User: What surface does this 94-residue minibinder cover on its target, a TetR family regulatory protein from the Terrabacteria group?

Target: MSPAEYSGLGDPERSIALLWGKAGTPTRGPKQRLTVERVVATAIEIADVDGLDGLSMRKVAERLGVGTMSLYTYVPAKAELVDLMLDRATGEVRRPDEGTGWRERLELFAREHWQLYHRHPWMLQVTGHRPVLGPNELRAYDDALGALAEAGLDERDMVGVVDLVEGYVRGKARNSVDSAQAERRTGVSDDQWWTARQFFWEKHFERADYPNLTRVLDADAFSRQGGAFEFGLARTLDGIARYLADRG

Starting binder: MTEQEKILAKLKELIAELEAEIASGSGSPVSARLLEFLKIIYDFIKNPEASDADYAKLRKILYDLNDMTDDEGEDEIADYMEAADDALFYWRRR

Predicted starting complex, target first:
């Protein structure tokens, strides 16, 4: 299934008011036990298992032991709930320590988002180019921009570099998460999938016609376990470091 | 069944249930309004020419109905509200 627009589907004024705590707080019912925060946390737990398509207001209500209509007084629809979930999960991202250099800060940003997508695979169901404009998204984005401002990049380059790093992280995380989910969805591991296709390499693959693929296969290069994310991150940041050096 | 077919089947089932509740006098204060809303959503999901403007109008109605209920409201309408919410969520993300 291709990524779809799961964020920003509702009323922007309602979503933004909730994200920034400007929506009225209900004063009735079991105080202290039901809050927007608990509703969102429970929704994240459900989405971590079932994805956004398996998320429903009824499931959240059942998990919390409340009536479904009670949830609608806290969050007016599923669209707003998804926006809140995205920003709340982004709040898990650690902020850089004072005094760290630009490269170390971008490494942290990338690694934290890499881990975030593995903790919450449903975040990858969102396209990612339209922000929900919550406080946690803005903080993470501003921190990344700040690293590049300290490196001396102008504003257009700052935006471009953050976009480049985000695109890299999401692309790698998508591939990693899709592989794991394919096995759960089909009951067929990657090993089983390739075993069923072993005849292709014997019957249809002519090594002389594909010399570069043959070299890669003979070197067992596709089985580079771990470190593929770090390799690409380093290459990406080396390019940015070179750009900075050439300007100076 | 496709996701669209599942959504339409659920809406049709709930429309019939709500019609029966209204006819028997067991509906809630908002039942007539909710019935009209579900019927409009059903037609909206079926309409291949439905627009973003149509969607925005239906989202506003959903929010208005939600704002009329509180946490002490009857859960009897919860299935109808969820079906409307799910249908609109489906349409926008497709």
């Amino acid at each position: 299934m291709s990524p779809a627009e799961y964020s920003g589907l509702g009323d922007p004024e309602r979503s933004i008011a909730l994200l920034w705590g400007k929506a009225g707080t209900p004063t009735r019912g079991p105080k202290q036990r039901l809050t927007v925060e608990r509703v969102v946390a429970t929704a994240i737990e459900i989405a971590d298992v079932d994805g956004l398509d398996g998320l429903s207001m009824r499931k959240v209500a059942e998990r919390l032991g409340v009536g479904t209509m009670s949830l609608y007084t806290y969050v007016p629809a599923k669209a707003e709930l998804v926006d809140l979930m995205l920003d709340r999960a982004t709040g898990e991202v650690r902020r850089p320590d004072e005094g760290t250099g630009w490269r170390e800060r971008l490494e942290l940003f990338a690694r934290e988002h890499w881990q975030l997508y593995h903790r919450h695979p449903w975040m990858l169901q969102v396209t990612g180019h339209r922000p929900v404009l919550g406080p946690n998204e803005l903080r993470a984005y501003d921190d990344a921009l700040g690293a590049l401002a300290e490196a001396g990049l102008d504003e257009r380059d700052m935006v471009g570099v953050v976009d480049l790093v985000e695109g890299y992280v999401r692309g790698k995380a998508r591939n990693s998460v899709d592989s794991a989910q394919a096995e759960r969805r089909t009951g067929v591991s990657d090993d089983q999938w390739w075993t069923a296709r072993q005849f292709f390499w014997e019957k249809h693959f002519e090594r002389a016609d594909y010399p570069n693929l043959t070299r890669v296969l003979d070197a067992d290069a596709f089985s580079r376990q771990g470190g593929a994310f770090e390799f690409g991150l380093a290459r990406t940041l080396d390019g940015i470091a070179r750009y900075l050096a050439d300007r100076g | 069944m496709t996701e669209q077919e599942k959504i339409l089947a659920k809406l049709k089932e709930l429309i019939a249930e709500l019609e029966a509740e209204i006819a028997s006098g067991s509906g809630s204060p908002v039942s007539a309004r909710l019935l009209e809303f579900l019927k409009i959503i059903y037609d909206f999901i079926k309409n291949p020419e439905a627009s973003d403007a149509d969607y925005a109008k239906l989202r506003k109605i959903l929010y208005d109905l939600n704002d009329m209920t509180d946490d002490e409201g009857e859960d009897e309408i919860a299935d109808y509200m969820e079906a409307a919410d799910d249908a609109l969520f489906y349409w926008r993300r497709r």

Reply: Mainly through its third and fourth helices, it covers the target's largely helical stretch from G67 to V82, with R58 alongside and an N-terminal segment around L9 and R14. All structures and binding outcomes here are computed, not measured. Each variant is compared with the template, the best design so far.

User: Binder Y55 hydrogen-bonds to target L9's backbone, D67 pairs with target R14, D85 hydrogen-bonds to target Y72 and K78, and F89 nestles among target Y6, L9, K78, A79 and V82. Does Y55E+D67A+D85E+F89L weaken or strengthen binding?

Reply: It greatly weakens predicted binding, leaving no reliable pose. Losing polar links while shrinking a hydrophobic anchor may be responsible, but the edits cannot be separated.

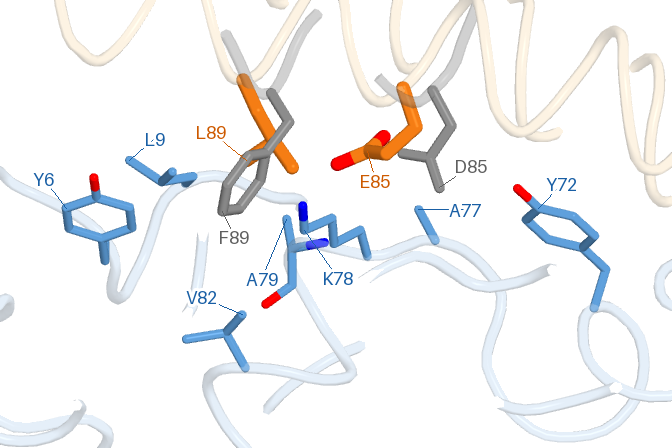
F89L and D85E overlaid on the template's pose near target L9, Y72 and K78, with old side chains gray, new ones orange and target residues blue. Throughout, dashed lines are the polar contacts of just the one model drawn; the text goes by what most predictions agree on, which may be fewer bonds.

User: Binder N66 hydrogen-bonds to the backbone of target Y72 and P76, and T69 touches target M69. Is changing both along with D85 and F89, as N66F+T69W+D85Y+F89D, bad news for binding?

Reply: Yes, the prediction is far worse, and the binder's placement is uncertain. Three bulky rings may crowd the interface, while aspartate puts charge into a mostly nonpolar patch.

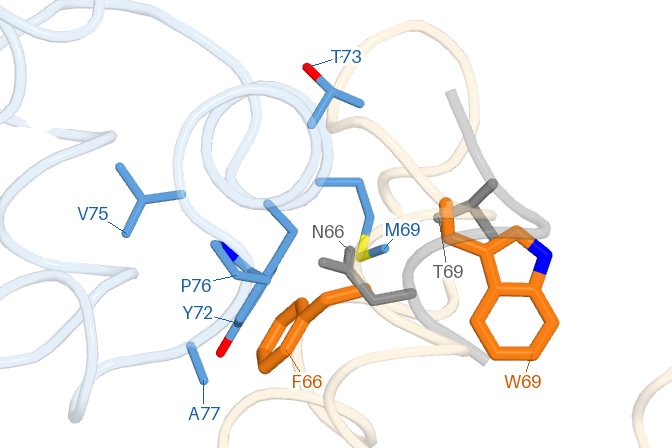
N66F and T69W overlaid on the template's pose near target M69, Y72 and P76.

User: Binder Y63 lies against target D11, R14, P76 and E80, D71 meets target R28 and G29, and R93 reaches target Y6 and D53. Is the interaction likely to be reinforced by Y63H+D71Q+F89I+R93D?

Reply: No, it is predicted to be severely undermined, with no dependable pose. Smaller side chains at 63 and 89 could lose packing, and binder D93 could repel target D53.

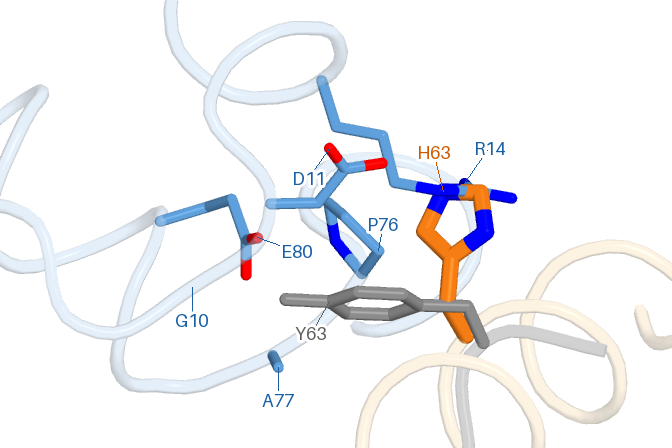
Y63H overlaid on the template's pose near target D11, R14, P76 and E80.

User: Binder E82 forms a salt bridge with target R58 and hydrogen-bonds to its backbone. What happens to binding if we go with E82R?

Reply: Predicted binding gets much weaker. No trustworthy pose emerges, but replacing an attractive charge pair with two facing arginines is a likely cause.

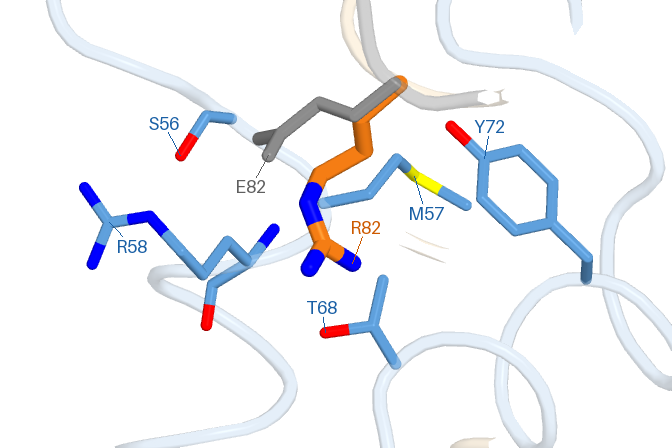
E82R overlaid on the template's pose near target S56 and R58.

User: Binder E72, in a loop, has no lasting contact with the target. Assume E72Q is introduced. Is binding predicted to drop?

Reply: No, it is predicted to stay about level. Glutamine also stays clear of the target, so this charge seems to matter little. The template keeps E72.

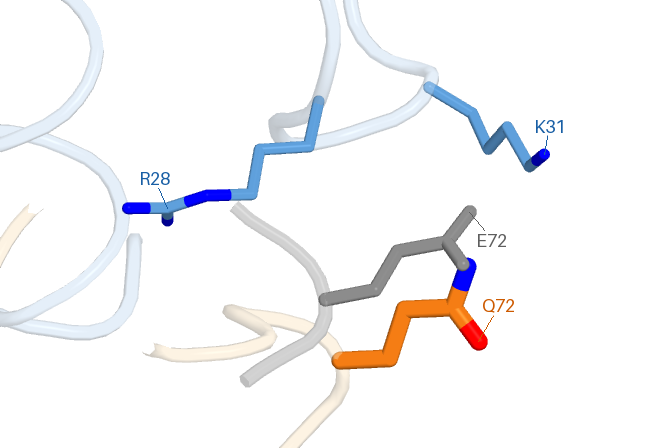
E72Q with target R28 and K31.

User: Binder M81 rests on target M69, and D86 grazes target K78. With the salt-bridging D67 and E82 also replaced, does D67S+M81F+E82L+D86L weaken or strengthen binding?

Reply: It sharply weakens modelled binding, and no pose is convincing. Removing three acids near the target's R14, R58 and K78 plausibly spoils the charge match, though the new ring could also contribute.

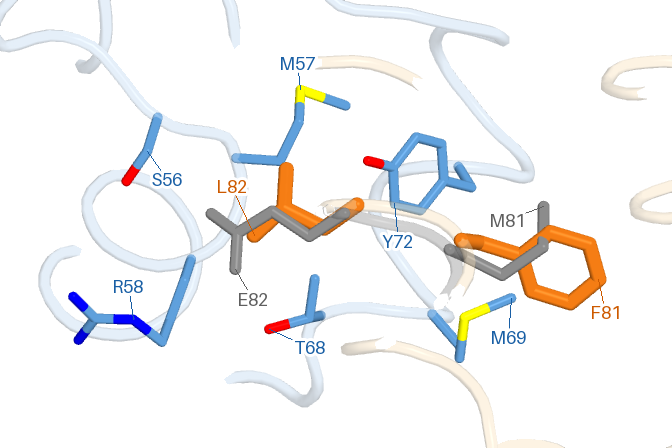
E82L and M81F overlaid on the template's pose near target R58, M69 and Y72.

User: Binder D71, M81, E82 and R93 contact target R28, M69, R58 and D53, respectively. Is D71E+M81E+E82R+R93V bad news?

Reply: Yes, very bad news in the prediction, which cannot place the binder reliably. E82R does comparable damage alone, so this says little about the other edits.

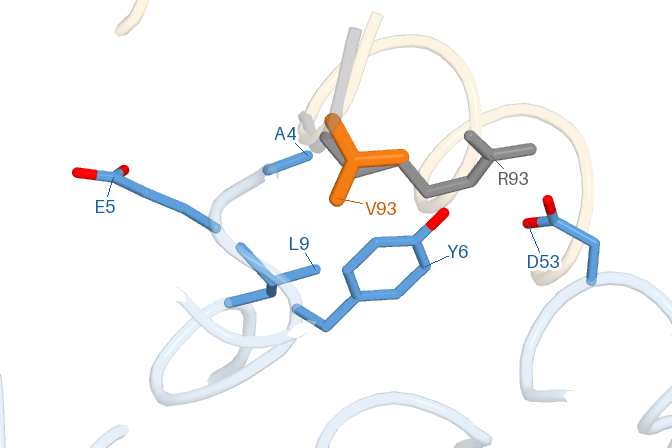
R93V overlaid on the template's pose near target Y6, L9 and D53.

User: Binder R59 touches target G10 and pairs with target E80, which also accepts a hydrogen bond from binder Y63. Is R59K+Y63E+E72M+F89I likely to reinforce the interaction?

Reply: No, a large loss is predicted, with the pose unresolved. Glutamate at 63 would face the target's acidic D11 and E80, and losing both aromatic rings probably costs packing.

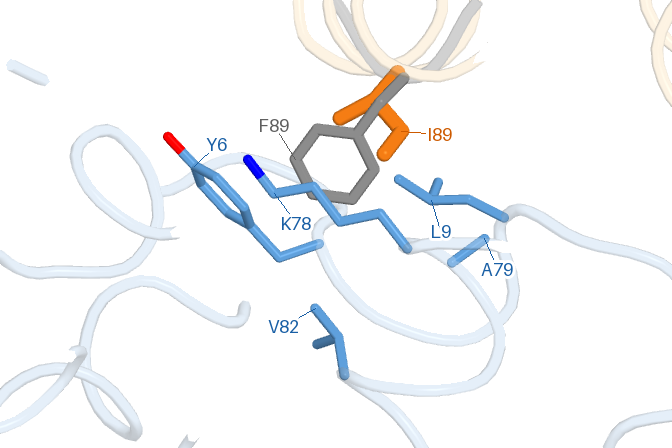
F89I overlaid on the template's pose near target L9, K78, A79 and V82.

User: What happens if we go with R59L alone, giving up that bridge to target E80?

Reply: Predicted binding is roughly unchanged. Leucine only brushes target L9, and binder E82 loses its hydrogen bond to target R58's backbone. The bridge to E80 appears dispensable, but the template stays as it is.

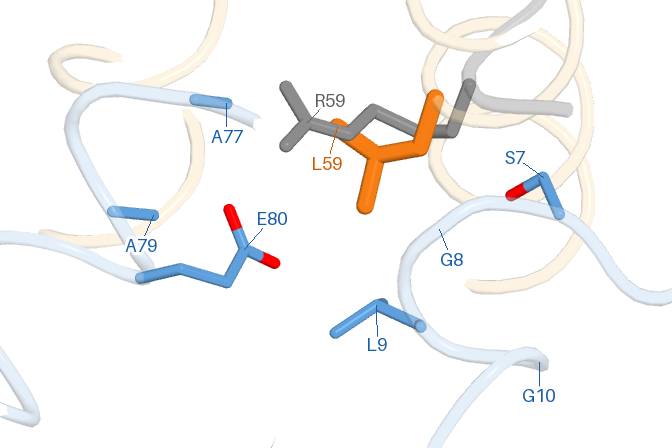
R59L with target L9, G10 and E80.

User: Binder D75, early in helix 4, touches target G67 and hydrogen-bonds to the backbone of target T68 and M69. With D75E, is binding predicted to drop?

Reply: No, it is predicted to rise, and D75E enters the template. Glutamate keeps those contacts and adds packing against target T68, suggesting that its extra carbon gives a better reach. Elsewhere, binder D85 settles against target Y72, while binder T69 leaves target M69.

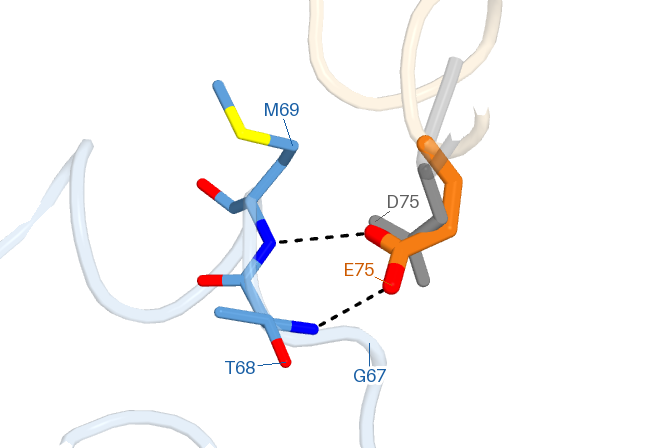
D75E with target G67, T68 and M69.

User: Binder E74 skims target M69, R92 lies on target L9, and R59 and E82 retain their salt bridges. Does R59M+E74D+E82H+R92A weaken or strengthen binding?

Reply: It weakens predicted binding greatly. M59 and D74 hardly reach the target, A92 still meets target L9, and H82 lies against target S56 and R58 without a salt bridge. Since R59L is tolerated, the lost charge at 82 or the shortening at 92 is more suspect, but neither is isolated.

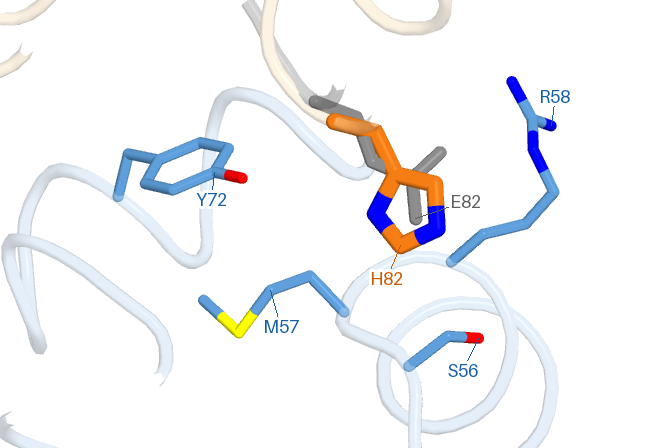
E82H with target S56, R58 and Y72.

User: Is E74P, at that binder loop position skimming target M69, bad news?

Reply: No, it is predicted to be neither good nor bad, and is not kept. Proline makes the same marginal contact, and binder T69 regains target M69. The loop apparently tolerates a stiffer residue.

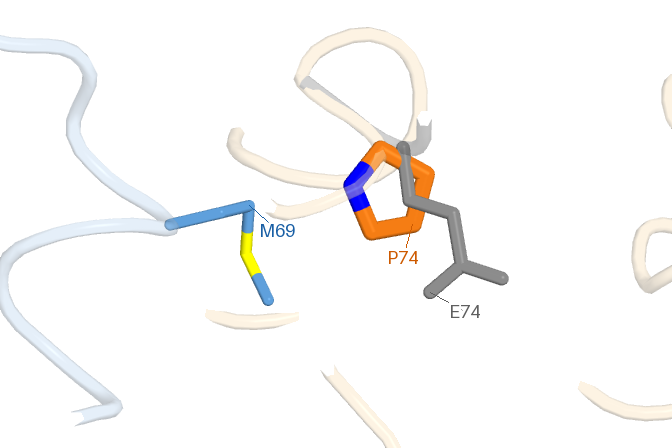
E74P with target M69.

User: Binder N66, in helix 3, sits against target Y72 and hydrogen-bonds to its backbone. Is N66L likely to reinforce the interaction?

Reply: No, it is predicted to undermine it. Leucine still touches Y72 but cannot form the hydrogen bond, which suggests the amide matters beyond its size. Binder R59 and D85 also lose packing against target G10 and Y72, respectively.

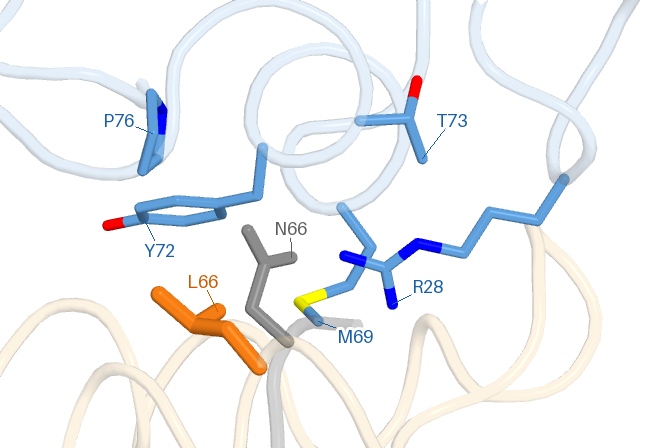
N66L with target Y72, T73 and P76.

User: Binder F89, in helix 4, fills the patch formed by target Y6, L9, K78, A79 and V82. What happens with F89M?

Reply: Computed binding gets weaker. Methionine keeps L9, K78 and A79 but misses Y6 and V82. Despite some new contacts elsewhere, the salt bridges to target E80 and R58 disappear. A flexible chain probably fills this site less well than a broad ring.

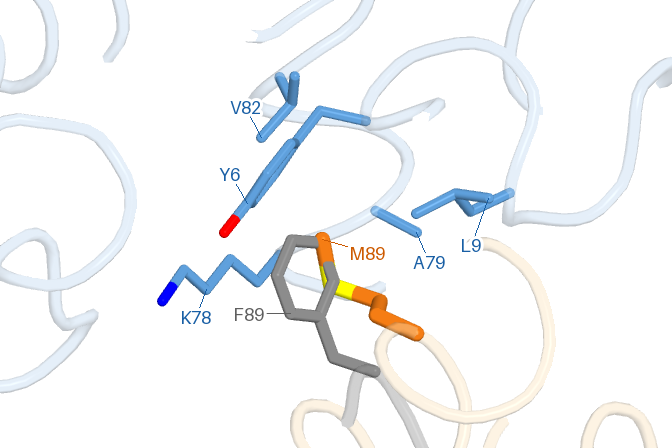
F89M with target Y6, L9, K78, A79 and V82.

User: Binder R93, at the end of helix 4, leans on target Y6 and pairs with target D53. Assume R93M is introduced. Is binding predicted to drop?

Reply: No, it is predicted to rise, so R93M joins D75E in the template. Methionine tucks against target L9, Q125 and V126. That packing seems to outweigh losing the salt bridge, binder Y55's hydrogen bond to target L9 and binder F89's contact with target Y6.

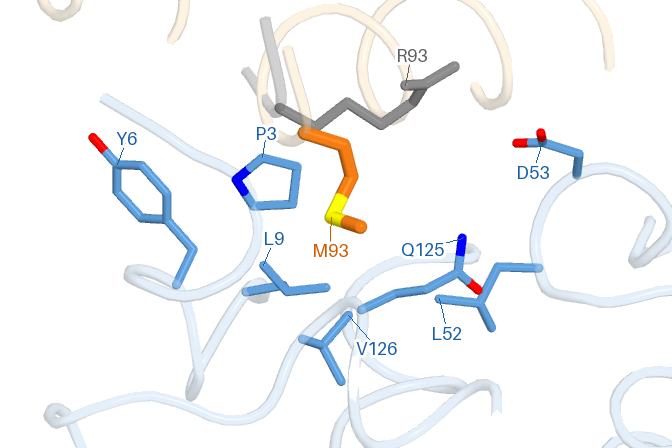
R93M with target L9, D53, Q125 and V126.

User: Binder E17 and K60 make no persistent target contacts, L62 just reaches target A77, and E82 engages target S56 and R58. Does E17R+K60E+L62F+E82S weaken or strengthen binding?

Reply: It strengthens predicted binding, and all four edits enter the template. F62 presses against target Y72 and A77, and E60 forms a salt bridge with target R14, despite lying near the acidic target D11. R17 stays off the interface, and S82 makes only faint contacts.

Binder R59 and D67 lose their salt bridges, and N66 loses its hydrogen bond to target P76. The new ring and charge pair may compensate, but no edit earns individual credit. Evidently, position 82 need not be acidic in this setting.

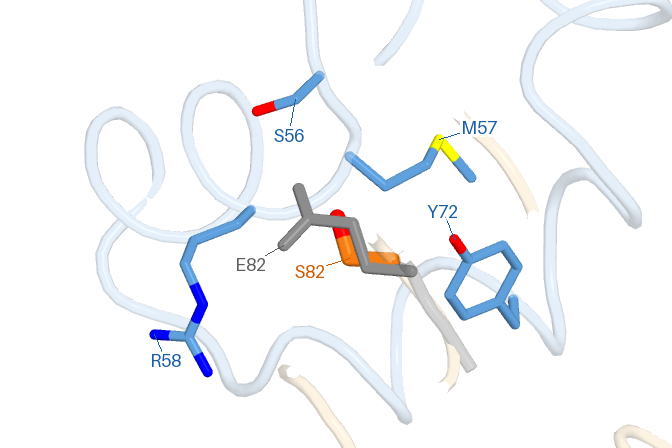
E82S with target S56, M57, R58 and Y72.

User: Binder E75 lies along target G67 and T68, hydrogen-bonding to target T68 and M69. Is E75W bad news?

Reply: Yes, predicted binding is worse. Tryptophan holds no stable target contact, probably because it cannot replace a carboxylate that accepts hydrogen bonds from backbone amides at the start of a target helix.

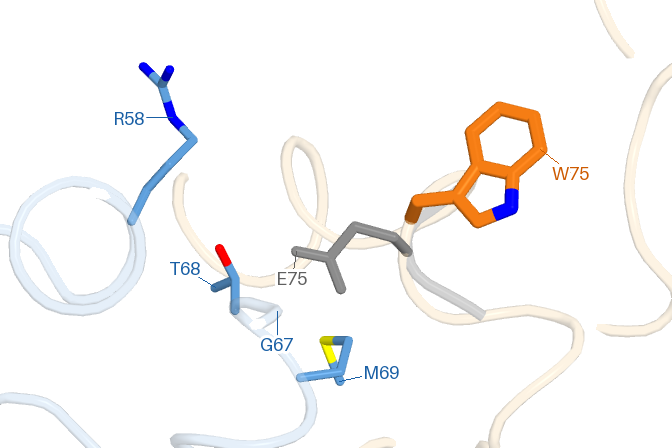
E75W with target G67, T68 and M69.

User: Which design is best overall, and what does this target want from a binder?

Reply: The best carries E17R+K60E+L62F+D75E+E82S+R93M. It is predicted to bind far better than the start, with a confidently modelled interface.

Its sequence: MTEQEKILAKLKELIARLEAEIASGSGSPVSARLLEFLKIIYDFIKNPEASDADYAKLREIFYDLNDMTDDEGEEEIADYMSAADDALFYWRMR

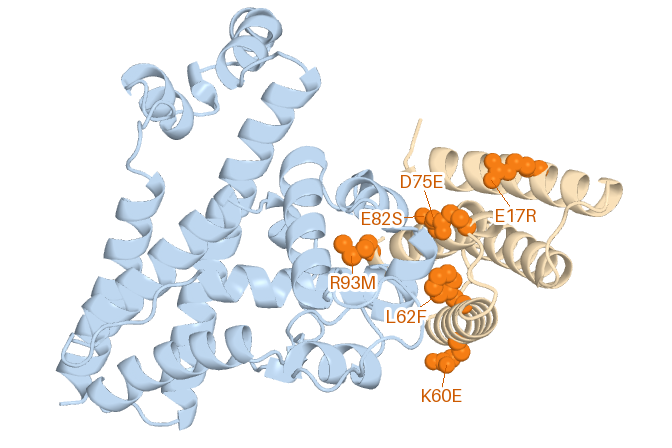
The whole final complex, with the target pale blue, the binder pale orange and side chains that differ from the start as orange spheres.

In binder helix 4, the predictions favor glutamate at 75 for the backbone of target T68 and M69, phenylalanine at 89 against target L9, K78, A79 and V82, and methionine at 93 beside target V126. In helix 3, they favor a hydrogen-bonding asparagine at 66 next to target Y72. Single edits support each choice.

Less directly, they favor aromatic F62 and Y63, and acids at 60 and 85 facing target R14 and K78, all changed only in combinations. Binder I77, A78 and M81 supply nonpolar cover for target M69, while binder D79 now pairs with target R58.

They disfavor arginine at 82 opposite target R58, replacing the backbone-binding polar groups at 66 and 75 with hydrophobic ones, and giving up the ring at 89. The salt bridges at 59 and 93 appear expendable.